# Review of a nanobody designed against ribosomal protein uS19

The target was small ribosomal subunit protein uS19 from Picrophilus torridus.

Target sequence: MVAKRQVSVKSIKRKARKAQKAITGRAKEFSYRGHSLEELQNMELNELLPLLPARARRSYSRQMNHEQEKLYEKLLGDKENIKTHVRDLIVLPQFVGKTIELYNGNSYIKFEIKPEMIGHYLGEFALTRKEVKHSGPGVGATRSSKFLPLK

Starting nanobody, numbered sequentially along the chain: QVQLQESGGGLVQAGGSLRLSCAASGRLFPYMTFGWYRQAPGKEREFVATILLKRLTEYADSVKGRFTISRDNAKNTVYLQMNSLKPEDTAVYYCAANLNLNPRRPGTDPEGYTYWGQGTQVTVSS

Structure prediction before any mutation:
Amino acid sequence: MVAKRQVSVKSIKRKARKAQKAITGRAKEFSYRGHSLEELQNMELNELLPLLPARARRSYSRQMNHEQEKLYEKLLGDKENIKTHVRDLIVLPQFVGKTIELYNGNSYIKFEIKPEMIGHYLGEFALTRKEVKHSGPGVGATRSSKFLPLK
Amino acid sequence: QVQLQESGGGLVQAGGSLRLSCAASGRLFPYMTFGWYRQAPGKEREFVATILLKRLTEYADSVKGRFTISRDNAKNTVYLQMNSLKPEDTAVYYCAANLNLNPRRPGTDPEGYTYWGQGTQVTVSS
């Protein structure tokens, strides 16, 4: 028995769903090595670390110092006023959406943690005063105000 | 691989105290979520307490104010301090762990825990 002649109804519905997806249009969706943000946030750390850059894996193989641990707890908890001097903590998917104020040696730089920051150090997004004085793109170019793309 | 071993159970009179310990193996201990569960004979396993890091804790309503979960990262050990014990606290107590860091996932869901200990018996006499 060959049921291939039902193709017209299923084909029309499948075409309509595909057209609906195309017409709806999607805001630029985050994807990292084939995973959505939600998927990354639900991974266990031992599954997540192999997907991150080697610097992130090495960072999480070492024991956190006291200041890193305190920041880590604030980022995973419900705290809203997160001020820190810690620059050397790697951004995890679970931190996305939190807003922090990071000291750069002169002032606190406020920024929201975005998905594209995953795997980078926090300090990359709050440039020191020396780095900020250079306005040209050839000198570490405004990283505190610009998002670094995930490769 | 994470291995968990509970200790500190025993027989105690109502109103007494016990401290349970859960020794854990594994190099990612500081990043683990730990939970304590208990199961009385003929009953379903029930949530008691959970801890993420040092201070992100949650307790079952039936034990709030009486039980305290804590951890010592230098000793790779999680504790459950049980005060003002009641006969209804009698159960086998299990230590559980996972490496899931998502704060939106409730620590009360036993299906979220990957690793489980063998259990330690706590018996509270009247």

All structures were computed, and each effect came from comparing predicted interfaces rather than from measurement.

## 1. R104L

The first design made the swap R104L in CDR3, and predicted binding was essentially unchanged. The arginine had hydrogen-bonded to target Q41, whereas the leucine lay against target A16. Binder E58 and D61 also picked up contacts near the target's N-terminus, while binder Y31 lost its hydrogen bond to the backbone of target R62. Gains and losses may have cancelled, and the starting nanobody remained the incumbent.

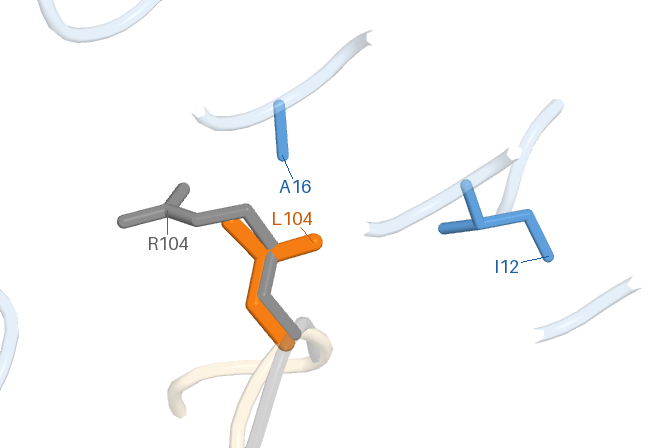
R104L near target I12 and A16, with the old binder laid onto the new pose, the old side chain gray, the new one orange and target residues blue. Throughout, dashed lines are the polar contacts of just the one model drawn; the text counts only contacts that most of the models share.

## 2. L99I

The CDR3 swap L99I was predicted to diminish binding and was dropped. Leucine had nestled against target E44, L45 and N46, with its backbone hydrogen-bonded to E44 and to the backbone of L45. The isoleucine design could not be placed reliably, so its contacts were unknown. Branching next to the main chain may have disturbed this close backbone pairing.

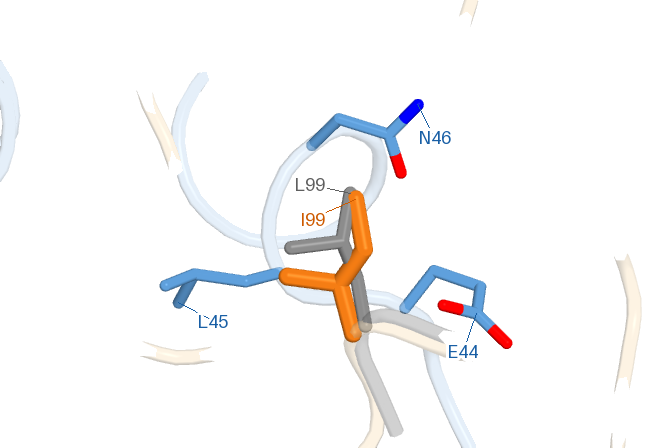
L99I beside target E44, L45 and N46.

## 3. Y31G

For Y31G in CDR1, the predicted effect was strongly negative, and the incumbent stood. The tyrosine had covered a hydrophobic patch of target L45, Y60, M64 and Y72 and hydrogen-bonded to the backbone of target R62. No dependable pose emerged with glycine, which probably left the patch bare and may also have loosened the loop.

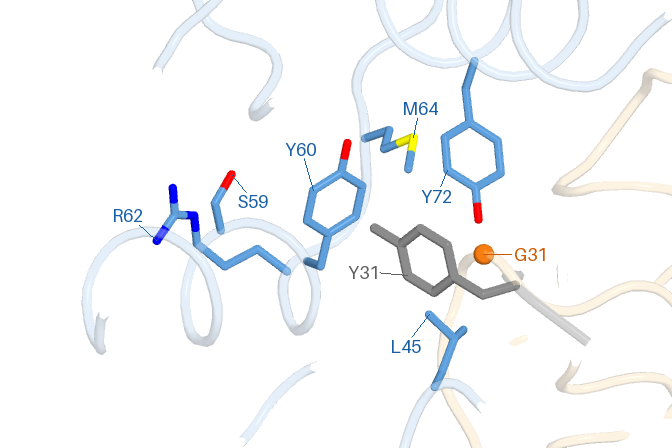
Y31G among target L45, Y60, R62, M64 and Y72.

## 4. L28I

L28I, also in CDR1, was expected to hurt binding and was not kept. Leucine had rested on target N46, but the modelled complex with isoleucine was too uncertain to interpret. Because the two side chains are alike in size and hydrophobicity, shape was the likelier cause.

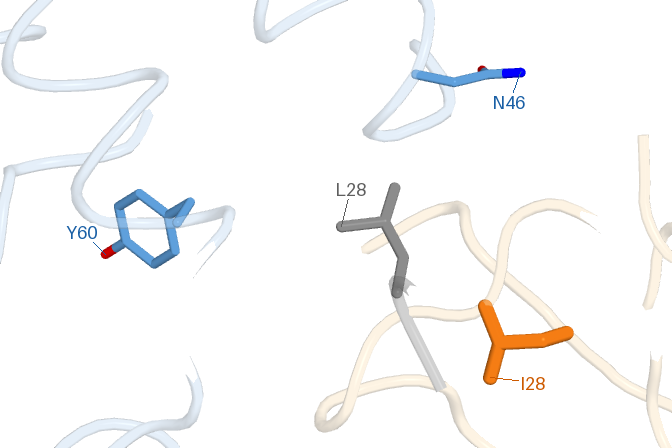
L28I near target N46 and Y60.

## 5. N100M

Swapping in methionine with N100M in CDR3 left predicted binding about the same. Asparagine had only grazed target Q41 through E44, while the longer, flexible methionine lay along N42, M43 and E44. Nearby, binder L101 gained target L76 and L92 as binder P103 lost L76. The added packing brought no clear benefit, so the incumbent kept N100.

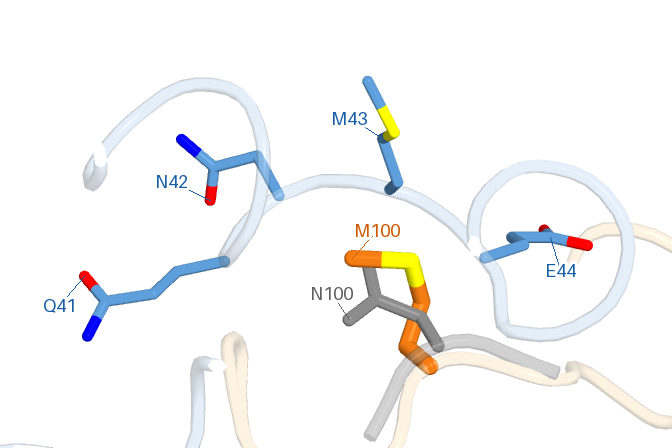
N100M alongside target Q41, N42, M43 and E44.

## 6. P30Q

The CDR1 swap P30Q was predicted to boost binding, and this design became the incumbent. Proline had made no consistent contact. Glutamine packed against target Q63 and hydrogen-bonded to the backbones of R62 and M64, while binder Y31 shifted its own hydrogen bond from the backbone of target R62 to that of Y60. An amide side chain can both donate and accept hydrogen bonds, which plausibly suited the exposed main chain of this target loop.

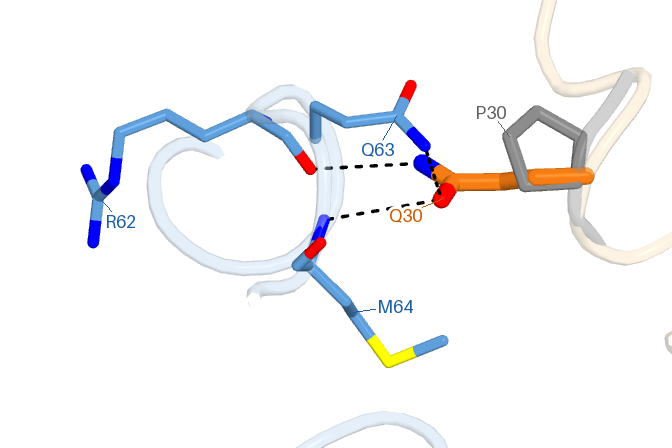
P30Q next to target R62, Q63 and M64.

## 7. L53G

With L53G in CDR2, predicted binding improved, and the swap joined P30Q in the incumbent. Leucine had pressed on Y72 and E73 of a target helix, whereas glycine hardly reached E73. However, the backbone of binder Y31 now hydrogen-bonded to target Y72, and binder L101 packed against the same tyrosine. Binder Y31 also regained its bond to target R62, although binder L99 lost one to target E44. Removing bulk may have let the other loops settle around Y72.

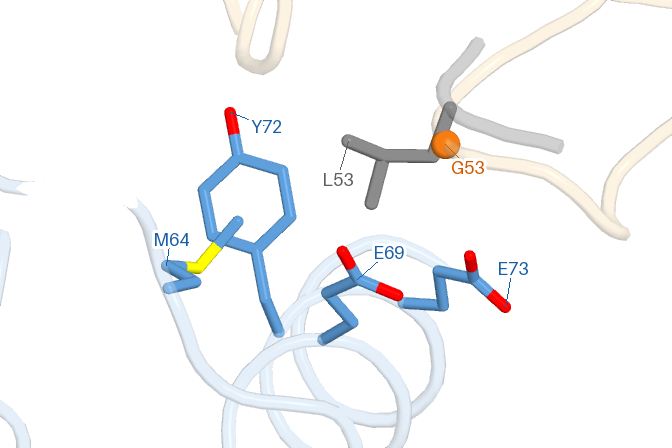
L53G facing target M64, E69, Y72 and E73.

## 8. T114Y

The predicted effect of T114Y in CDR3 was neutral. Threonine had both touched and hydrogen-bonded to target E44, and tyrosine kept only the packing. Elsewhere, binder R55 lost its salt bridge to target E73, while binder Q1 reached target N46 and binder L56 met target L76 and G77. The trade appeared even, and T114 stayed.

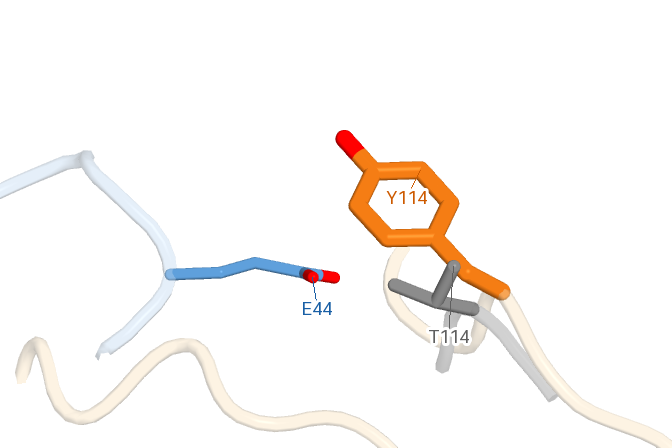
T114Y beside target E44.

## 9. L28Y, K54R, E58N and N98T

This design combined L28Y in CDR1, K54R and E58N in CDR2, and N98T in CDR3. Together they were expected to help binding, and all four entered the incumbent. Y28 met target L45, N46 and L49, as leucine had by then, but offered a broader, aromatic surface. R54 preserved the salt bridge to target E69 and the backbone hydrogen bond to target E73, and added packing on E69. Before and after, binder position 58 had no stable contact and position 98 only brushed target E44.

Binder framework residue N73 gained a hydrogen bond to target E69, and binder L56 reached target G77, while binder Q30, Y31 and L101 gave up some contacts. No single swap could be credited from this comparison.

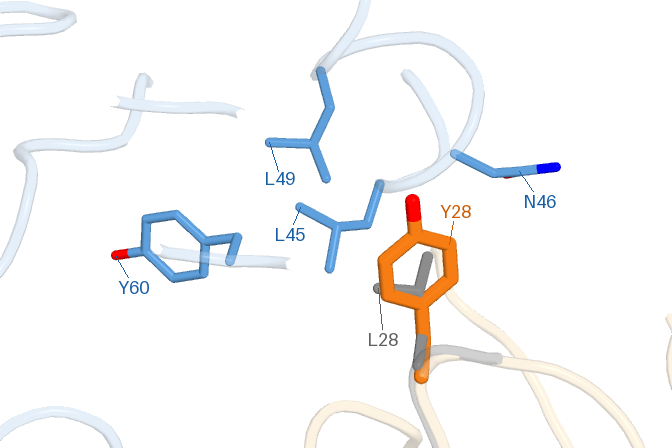
L28Y with target L45, N46, L49 and Y60.

## 10. R54K

Restoring the CDR2 lysine through R54K left predicted binding unchanged, and the incumbent retained arginine. Lysine kept the salt bridge to target E69 and the backbone bond to target E73, although the packing on E69 and its hydrogen bond from binder N73 disappeared. Either positive residue seemed adequate against this acidic helix face, suggesting that the preceding gain did not depend on K54R.

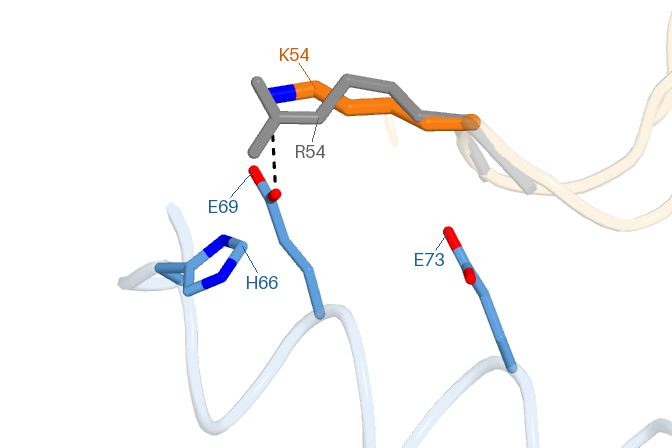
R54K near target H66, E69 and E73.

## 11. Y31V

Y31V in CDR1 was expected neither to help nor to hurt, and it was not adopted. Valine gave up target Y60, R62 and M64 but still contacted L45 and Y72, and its backbone still hydrogen-bonded to Y72. Set against Y31G, this suggested that hydrophobic cover of L45 and Y72 mattered more than the aromatic ring. Glycine had been tried on an earlier incumbent, however, so the swaps kept since then may have cushioned this one.

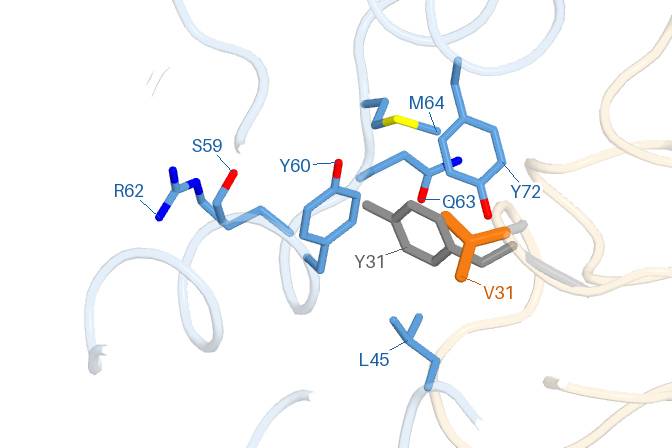
Y31V among target L45, Y60, R62, M64 and Y72.

## 12. Y28V, G53K, N100Q and N102T

Y28V in CDR1 and G53K in CDR2 came with N100Q and N102T in CDR3, and predicted binding was sharply reduced. The incumbent stood. V28 lost most of the tyrosine's contact with target L45, N46 and L49, and K53 put bulk back against target E73. The CDR3 changes looked milder: Q100 preserved the contacts with target N42, and T102 exchanged a hydrogen bond to N42 for one to the backbone of target Q41.

Binder Q30 also stopped packing against target Q63 and M64. The results of L28I and L53G made positions 28 and 53 the likelier causes, but neither was isolated here.

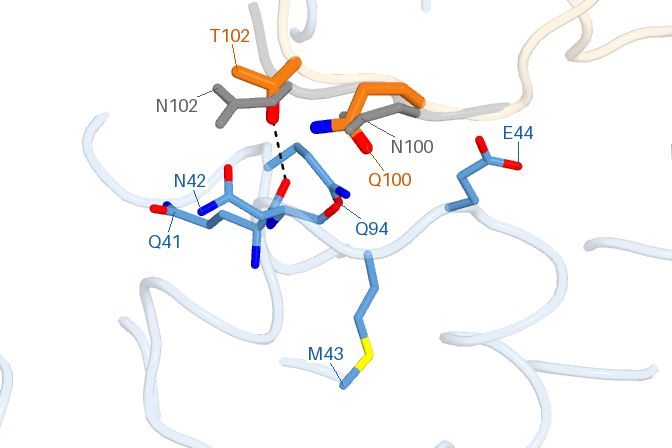
N100Q and N102T with target Q41, N42, M43, E44 and Q94.

## 13. P103R

P103R in CDR3 made no appreciable difference to predicted binding, so proline stayed. Proline had leaned on target Q94. Arginine stretched to target L76 and K98 and hydrogen-bonded to the backbones of target Q94 and V96. This put its positive charge close to that of K98, and repulsion may have offset the new bonds.

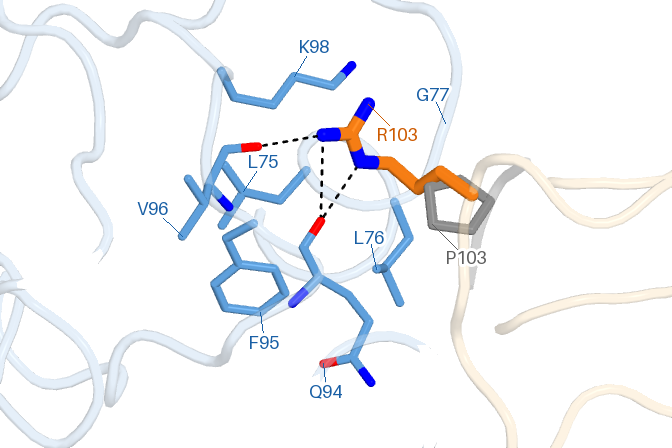
P103R near target L76, Q94, V96 and K98.

## 14. L52F, R55S, P103Y and R104A

L52F and R55S in CDR2, together with P103Y and R104A in CDR3, were predicted to diminish binding and were discarded. F52 kept target Y72 and L76 and added E73, but the short, neutral S55 lost the salt bridge to E73. Position 103 moved from target Q94 to V9, and A104 touched target L76 whereas arginine had skimmed Q41. Binder Q30 also lost its packing, and binder Y31 its backbone bond to target Y72. The missing salt bridge may have contributed, but its effect could not be separated from the rest.

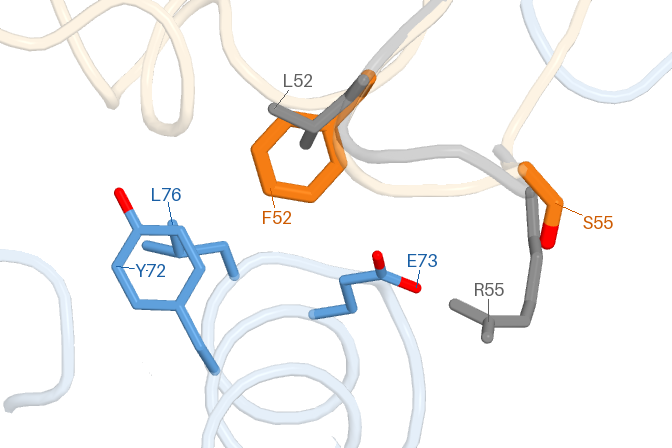
L52F and R55S beside target Y72, E73 and L76, with the old binder laid onto the new pose.

## The final design and what the predictions favored

Design 9 was the best overall, carrying L28Y, P30Q, L53G, K54R, E58N and N98T. Its predicted binding was greatly improved over the start, and its interface was modelled with confidence.

Final sequence: QVQLQESGGGLVQAGGSLRLSCAASGRYFQYMTFGWYRQAPGKEREFVATILGRRLTNYADSVKGRFTISRDNAKNTVYLQMNSLKPEDTAVYYCAATLNLNPRRPGTDPEGYTYWGQGTQVTVSS

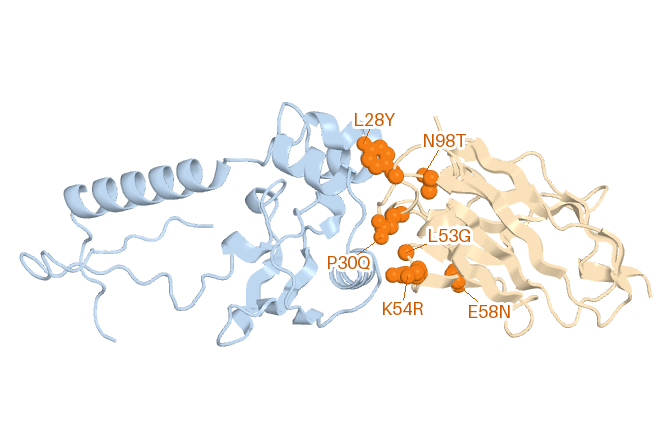
The final complex, with the target pale blue, the binder pale orange and side chains that differ from the start as orange spheres.

The predictions favored hydrophobic cover of target L45, L49, Y72 and L76, supplied by binder positions 28, 31, 52, 99 and 101. Position 31 accepted tyrosine or valine, position 28 suited tyrosine or leucine, and position 99 preferred leucine, its backbone paired with that of target L45.

Around this patch, they favored glutamine at binder position 30 for the backbone of the target's R62 to M64 loop, and glycine at 53, apparently to leave room beside target Y72. Lysine or arginine at binder position 54 matched target E69, and binder R55 matched target E73, though neither charge was removed on its own.

They disfavored glycine at binder position 31 and isoleucine at 28 or 99. Valine at 28 and lysine at 53 were also suspect, although tried only in combination. Extra contacts from methionine at 100, or from arginine at 103 beside target K98, brought no predicted gain.